The starting design is a helical minibinder of 88 residues, modelled against a flavin reductase from Coriobacteriales. It lays its fourth helix across a largely hydrophobic stretch of the target, with its first and third helices making contact on either side.

Target sequence: MDPTVMFKHSYGLYIVSSKDEEGAAACLVNTVTQVTAEPIQVVVSVNKDNVTCGRIAASGHFAVTVLDESADMPFIGRFGFRSSADIDKFEGLSCATDEFGDVYTTDHCCGMCACAVRQTVDAGTHLVFLGEVVETRDLGDGAPMTYSYYHTTLKGKTPPKAASYVAE

Starting design: SRIERELREAAARAEKIRQYLEEGDKKLADKSIEVLKKAGGMTVKELEKEVKKAKKLAGRAVRRMPIIAMFFFHDVWDTLKEALKAAQ

Co-folded model of the target and the binder:
Amino acid sequence: MDPTVMFKHSYGLYIVSSKDEEGAAACLVNTVTQVTAEPIQVVVSVNKDNVTCGRIAASGHFAVTVLDESADMPFIGRFGFRSSADIDKFEGLSCATDEFGDVYTTDHCCGMCACAVRQTVDAGTHLVFLGEVVETRDLGDGAPMTYSYYHTTLKGKTPPKAASYVAE
Amino acid sequence: SRIERELREAAARAEKIRQYLEEGDKKLADKSIEVLKKAGGMTVKELEKEVKKAKKLAGRAVRRMPIIAMFFFHDVWDTLKEALKAAQ
């Protein structure tokens, strides 16, 4: 089996966050997908070793924000830890709270969904949460970030739309 | 040469990303950075071997789904593939 085939999938980048009685946690994922339209439902897969997984399982809700192409390596790295041992990932960021009380940052994000967990599937290393979208927010016109786009920008390539780009 | 510049740039990029990796990945990352720095002097056979190793590391990263490690090892593998093409 050649697992590098999985790099050929199309991935967005997302921050998933949740708050329970023990506190808030957030992490970066590439596993958010809309699965139904009536009602609007998404799935998210979160590693059981990540504190965010336990927060979602206990609270029954989570927030998802869609990163946009303005996100840079320090921002992505801040949320890329498997563990939330440093729980103040939101320090210095613009943040809001959804109707469930979940905190999300609006920085470098173009959209938000607040989700109520309807089912949970134990996939071994991960829990898969099926969430009904109950609140959305348009966070701006930034283009949604993809894995492929960010992988390209790591190599120093200029995105096509950069009117302010200066050739090296 | 163009490929020597690309290898230096990839090594520098890898050094920056390394700080965001989990501790379990940092030793593998250090070895990958060392390979990038030496790749310009490698033979075709040596590069073929390193491309196969880099592919395995990228496959390990994608199976665990830690996005930062996916970026790191995917970039190393792609860069070494370009170095191999240039050596052929």

All the structures here are predictions, and each verdict on binding is computed from them rather than measured. Each candidate is built on the best design so far, the incumbent, and compared with it.

We begin in the binder's helix 4 with His74Trp and Asp78Tyr. His74 rests on target Phe7 and hydrogen-bonds to target Tyr147 and His151, while Asp78 forms a salt bridge with target Lys155. Versus the incumbent, this variant is predicted to be a far weaker binder, and it is dropped. The tryptophan lies against the same residues without the hydrogen bonds, and the tyrosine only grazes Lys155. Trading polar pairings for bulk is the likely cost, though the two substitutions cannot be separated here.

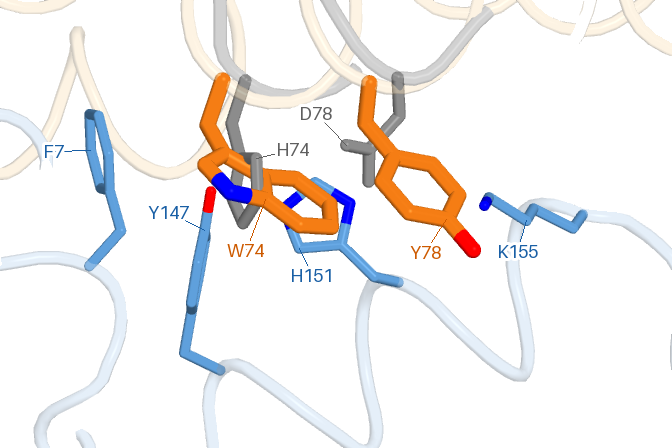
His74Trp and Asp78Tyr beside target Phe7, Tyr147, His151 and Lys155, with old side chains in gray, new ones in orange and target residues in blue. These views use one predicted model apiece and draw its polar contacts as dashes; a bond that most other predictions lack is treated as absent in the text.

Lys16Glu reverses a charge in helix 1, where the lysine just brushes target Met73. Predicted affinity is essentially unaltered, so the incumbent stays. The glutamate comes near target Met73, Pro74 and Pro159 without settling on them, so there seems little to gain or lose in this pose.

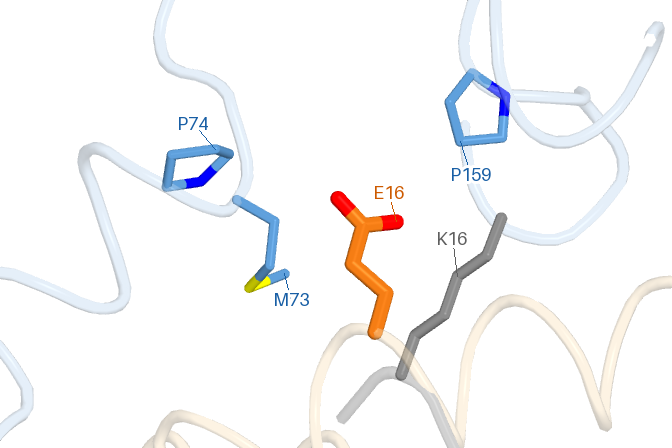
Lys16Glu with target Met73, Pro74 and Pro159.

His74Arg, made alone, replaces the histidine bonded to target Tyr147 and His151. If the binder takes this on, its engagement is expected to be badly impaired, and we keep the histidine. Arginine reaches target Phe7, Tyr147 and His151 but hydrogen-bonds to none of them, just like tryptophan. The compact imidazole apparently places its nitrogens where larger side chains cannot.

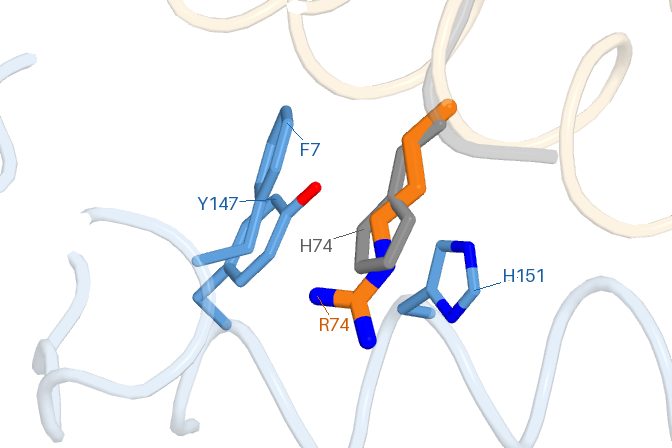
His74Arg with target Phe7, Tyr147 and His151.

Phe71His alters a helix 4 ring nestled among target Leu13, Tyr147, Tyr150, His151 and Leu154. The computed call is worse, and the candidate is set aside. Histidine holds on to Tyr150 alone, which suggests that a smaller, more polar ring fills this hydrophobic pocket poorly.

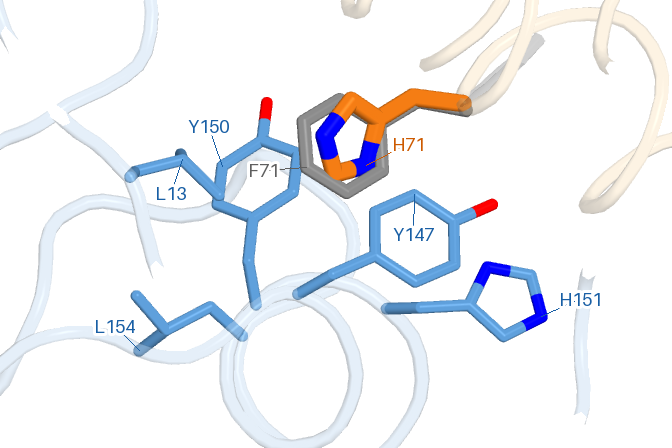
Phe71His with target Leu13, Tyr147, Tyr150, His151 and Leu154.

In helix 3, Val62Leu enlarges a side chain that sits against target Pro3, Met6 and Phe7. This binder is expected to hold the target less avidly than the incumbent, so valine remains. Leucine keeps Met6 and Phe7 but exchanges Pro3 for target Thr4. It may fit less snugly, although the contacts give no clear explanation.

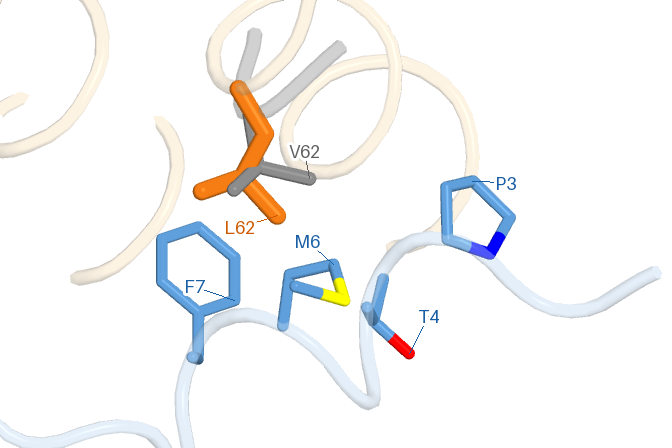
Val62Leu with target Pro3, Thr4, Met6 and Phe7.

Arg63Met and Met65Gln come together. Arg63, in helix 3, touches target Pro3, and Met65, in the following loop, touches target Thr31. The pair makes for a better predicted binder and gives us a new incumbent. Met63 stays on Pro3, Gln65 finds no lasting partner, and the pose shifts so that binder Ile17 and Tyr20 meet target Phe81. That new hydrophobic packing may outweigh the loss of the salt bridge from binder Glu22 to target Arg82, but neither substitution can be credited alone.

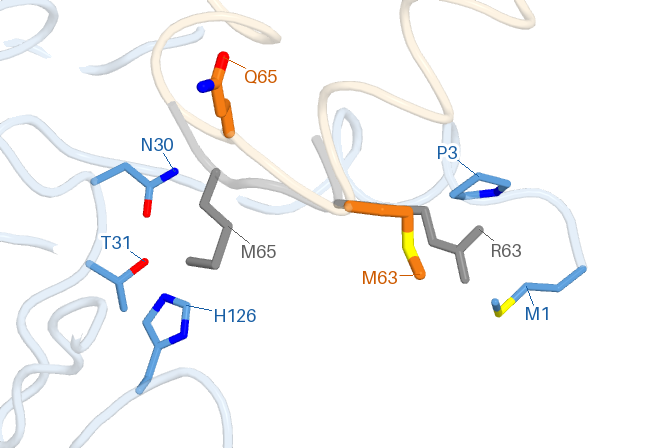
Arg63Met and Met65Gln with target Pro3, Asn30, Thr31 and His126.

Next come Lys16Gln and Phe71Asn. Lys16 now has no steady contact, while Phe71 lies among target Leu13, Met73, Ile76, Phe81 and Tyr150. Versus the incumbent, the variant is modelled as the weaker binder, and neither change is kept. Gln16 remains unengaged. Asn71 touches target Tyr147 and Tyr150 and hydrogen-bonds to target His151, but the pose moves and helix 1 leaves Phe81. Given the histidine result, I suspect the emptied pocket, which a hydrogen bond seems unable to make up for.

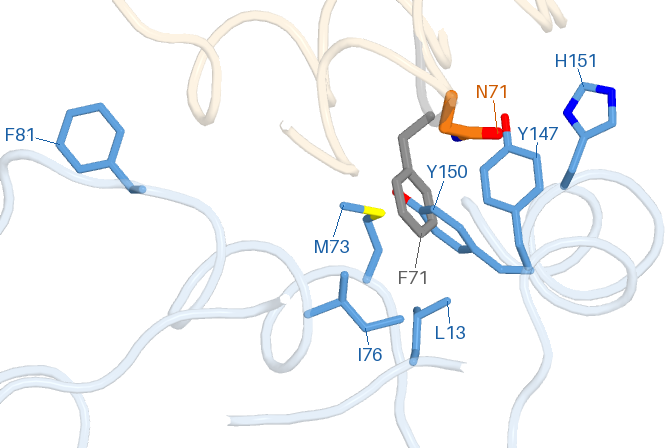
Phe71Asn with target Leu13, Met73, Ile76, Phe81, Tyr147, Tyr150 and His151.

Lys55Glu reverses a helix 3 charge that pairs with target Asp2, beside a contact with target Thr4. Expected affinity is compromised, and the lysine stays. The glutamate puts a negative charge next to Asp2, so the simplest reading is that attraction has become repulsion.

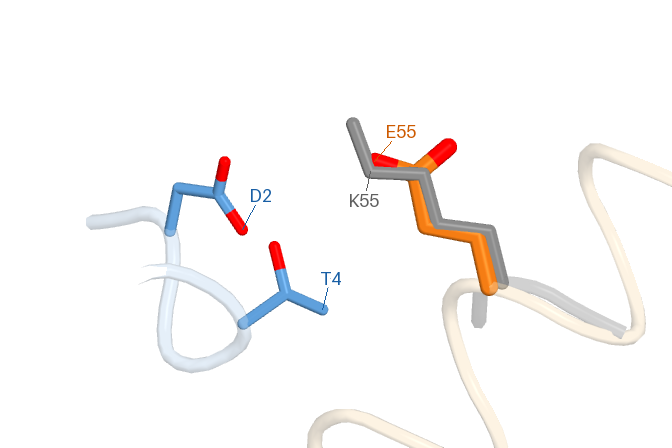
Lys55Glu with target Asp2 and Thr4.

Met70Ile changes a helix 4 residue that spans target Phe7, Tyr11, Asn30 and Tyr147, its backbone hydrogen-bonded to Tyr147. With this substitution, engagement is predicted to be severely impaired, so it goes no further. Isoleucine retains only the packing on Phe7 and Tyr147, the hydrogen bond disappears and the pose shifts. A short, β-branched side chain presumably cannot follow methionine's extended path.

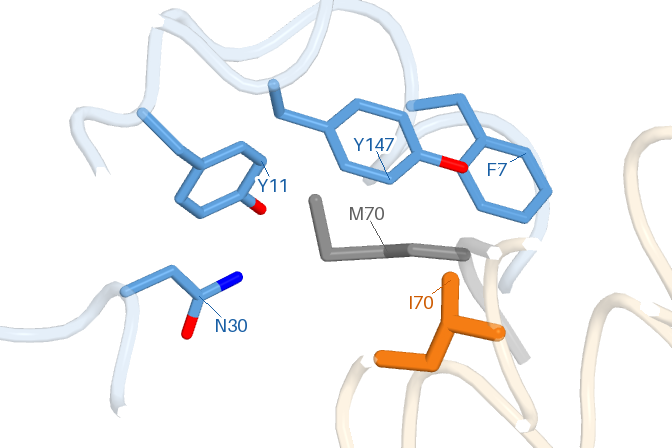
Met70Ile with target Phe7, Tyr11, Asn30 and Tyr147.

Lys16Glu returns, now on the design carrying Met63 and Gln65, where the lysine has no regular partner. The predicted call is better, and this becomes the incumbent. Glu16 settles against target Met73, while binder Ala12 gains target Pro160 and binder Asp75 packs against target Lys155. The same substitution was neutral earlier, so its value seems to depend on the shifted pose. No salt bridge from Glu16 accounts for the gain.

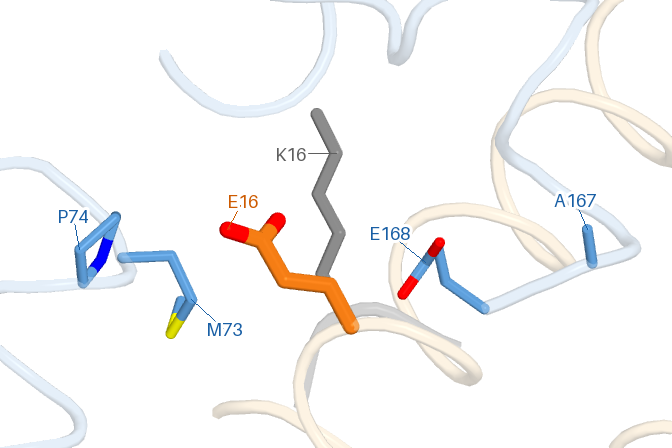
Lys16Glu with target Met73, Pro74, Ala167 and Glu168.

Phe71Leu puts an aliphatic side chain in place of the ring contacting target Leu13, Met73, Ile76 and Tyr150. The resulting binder is expected to bind much less avidly than the incumbent, and it is discarded. Leucine touches target Phe81 and Tyr150 but loses the rest. Taken with histidine and asparagine, this suggests the pocket needs phenylalanine's size and shape as well as its hydrophobicity.

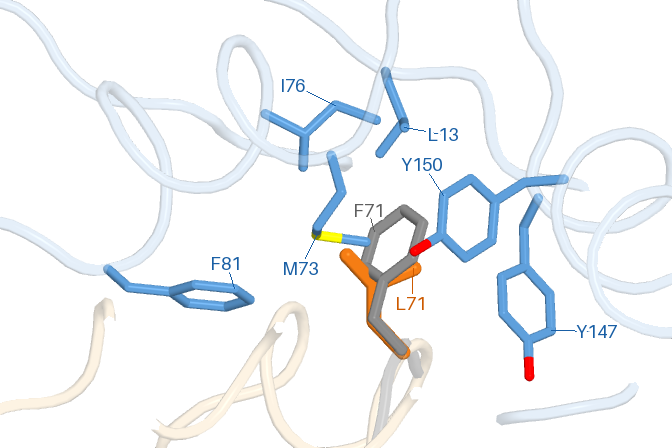
Phe71Leu with target Leu13, Met73, Ile76, Phe81, Tyr147 and Tyr150.

Gly59Ile adds a side chain where helix 3 only skims target Pro3 and Thr4. In the prediction this makes for a far worse binder, so glycine is retained. Isoleucine does pack on both residues, yet binder Ile67 loses target Gly80. The added bulk may act as a wedge where the chains need to approach closely.

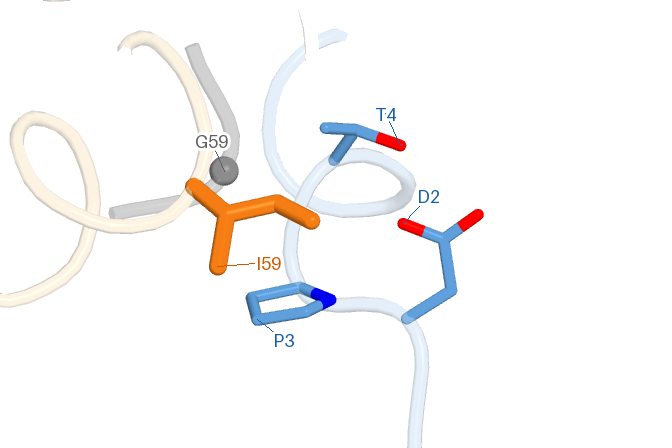
Gly59Ile with target Asp2, Pro3 and Thr4.

Ile68Thr and Trp77Leu shrink two helix 4 residues, which lean on target Phe81 and Thr4 respectively. Versus the incumbent, this variant is predicted to be the weaker binder, and both substitutions are left behind. Threonine scarcely reaches Phe81, and leucine makes no sustained contact. Either loss of nonpolar surface could be responsible.

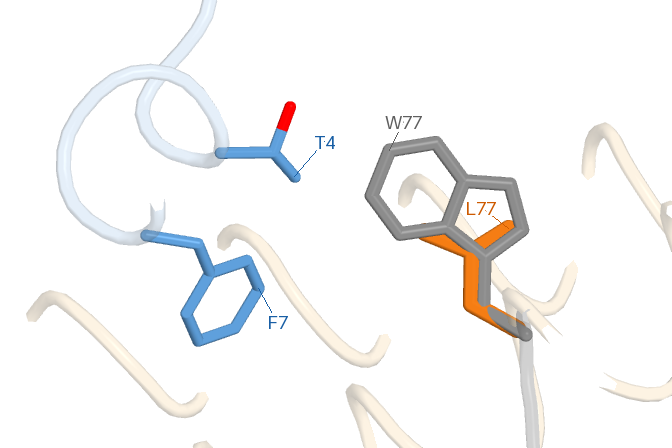
Trp77Leu with target Thr4 and Phe7.

Gln65Met is combined with His74Arg. Gln65 is free of the target, whereas His74 sits against target Phe7, Tyr147 and His151 and hydrogen-bonds to Tyr147. Modelled affinity is heavily compromised, and the incumbent stands. Met65 regains target Thr31, but Arg74 loses Tyr147, and helix 1 sheds contacts as the pose shifts. Arginine is the likelier cause, since it was very costly on its own.

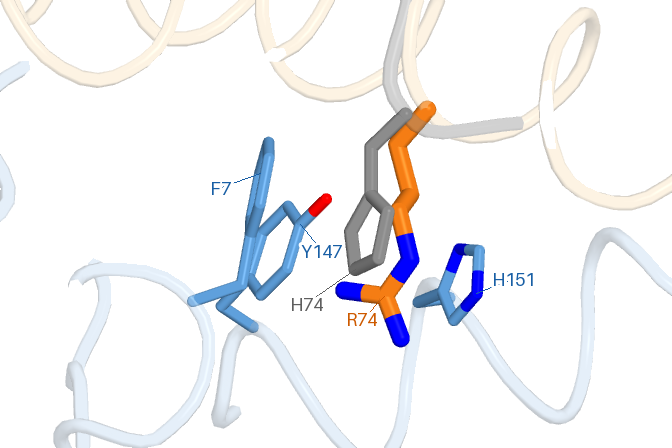
His74Arg with target Phe7, Tyr147 and His151.

Arg13Leu removes a helix 1 charge that lies against the similarly charged target Lys155. If the binder takes it on, engagement is expected to be impaired, so arginine is kept. Leucine packs on target Leu154 instead, while binder Ala12 loses target Pro160 and binder Asp75 loses its salt bridge to Lys155. The long arginine may help organize this edge of the interface despite its charge.

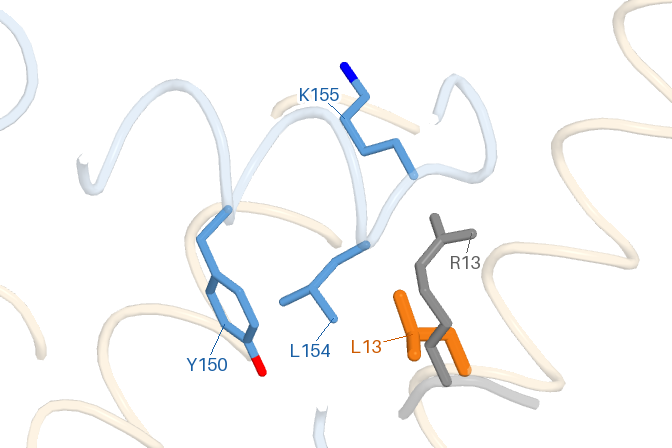
Arg13Leu with target Tyr150, Leu154 and Lys155.

Tyr20Leu replaces a helix 1 ring that now rests only on target Pro74. The computed call is better, and the substitution joins the incumbent. Leucine contacts target Met73, Pro74 and Phe81 together, and nearby binder Glu22 packs on target Arg82 and hydrogen-bonds to the backbone of target Ser83. A medium-sized aliphatic group seems to seat itself in this patch better than the long, flat tyrosine.

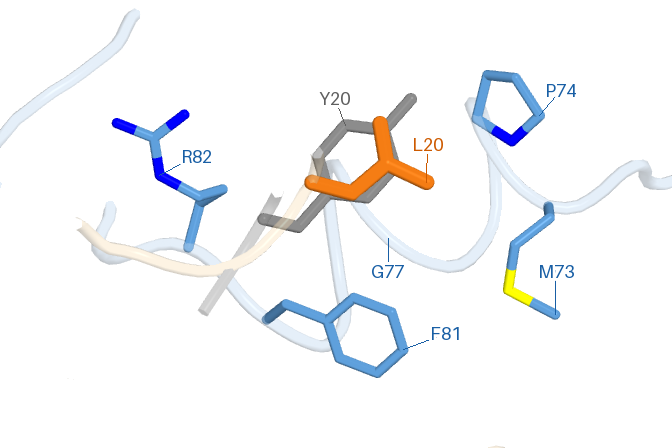
Tyr20Leu with target Met73, Pro74, Gly77, Phe81 and Arg82.

Pro66Asp falls at the start of helix 4, where the proline has no consistent target contact. This binder is predicted to bind about as avidly as the incumbent, which therefore stays. The aspartate grazes target Arg82 without forming a salt bridge. The pose shifts, with binder Gln65 hydrogen-bonding to target His126 and binder Ile17 leaving target Phe81, and the gains and losses appear to cancel.

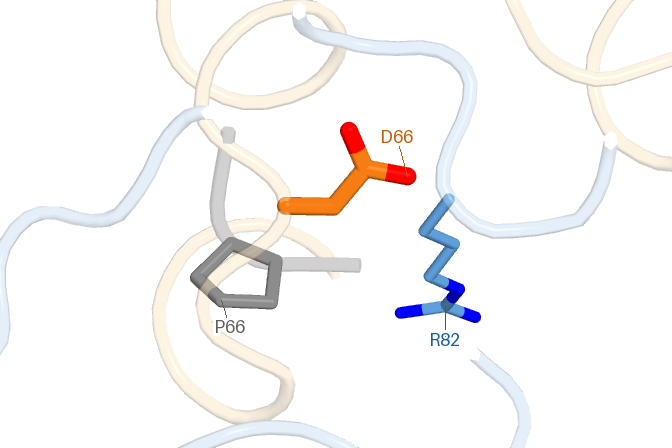
Pro66Asp with target Arg82.

Glu9Gln and Leu20Ala both lie in helix 1, where Glu9 touches target Pro159 and Leu20 covers target Met73, Pro74 and Phe81. Together they make for a far worse predicted binder and are not adopted. Gln9 just brushes target Pro160, Ala20 keeps only Phe81, and the pose shifts, with binder Ile17, Leu21 and Glu22 all losing contacts. Alanine is plausibly too small for the patch, though Glu9Gln may share the blame.

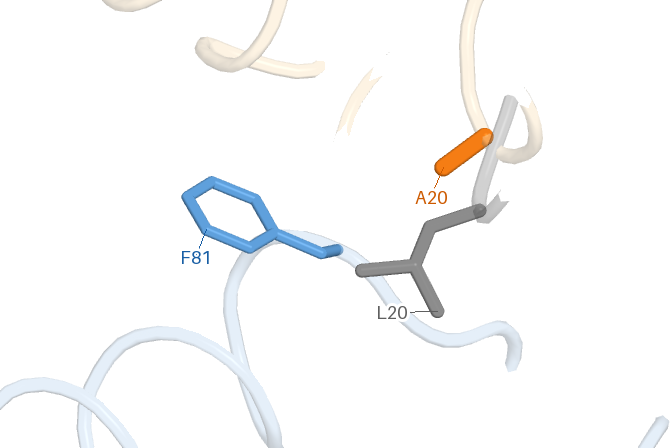
Leu20Ala with target Phe81, the old binder laid onto the new pose.

The best design overall carries Lys16Glu, Tyr20Leu, Arg63Met and Met65Gln. It is predicted to bind far better than the starting design, and its interface is modelled with confidence.

Final design: SRIERELREAAARAEEIRQLLEEGDKKLADKSIEVLKKAGGMTVKELEKEVKKAKKLAGRAVMRQPIIAMFFFHDVWDTLKEALKAAQ

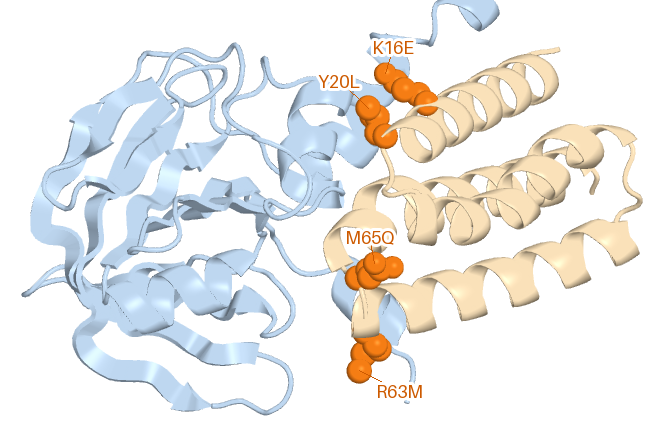
The whole final complex, with the target in pale blue, the binder in pale orange and side chains that differ from the start as orange spheres.

What the predictions favor against this target is a closely fitted helix 4. They want phenylalanine at binder position 71 for the pocket around target Leu13, Met73, Ile76 and Tyr150, an unbranched methionine at 70 reaching target Tyr11 and Asn30, and histidine at 74 hydrogen-bonded to target Tyr147. Hydrophobic residues at binder positions 67, 68 and 77 support this core, although 67 was never varied and the other two changed only together.

On one flank, the models favor leucine at binder position 20 over target Met73, Pro74 and Phe81, arginine at 13 and, in the later pose, glutamate at 16. On the other, they favor lysine at 55 opposite target Asp2, glycine at 59, valine at 62, and Met63 with Gln65 as a pair. They argue against an acid facing Asp2, extra bulk against the target's first helix, a smaller residue at binder position 71, and any replacement at 74 that gives up its hydrogen bonding.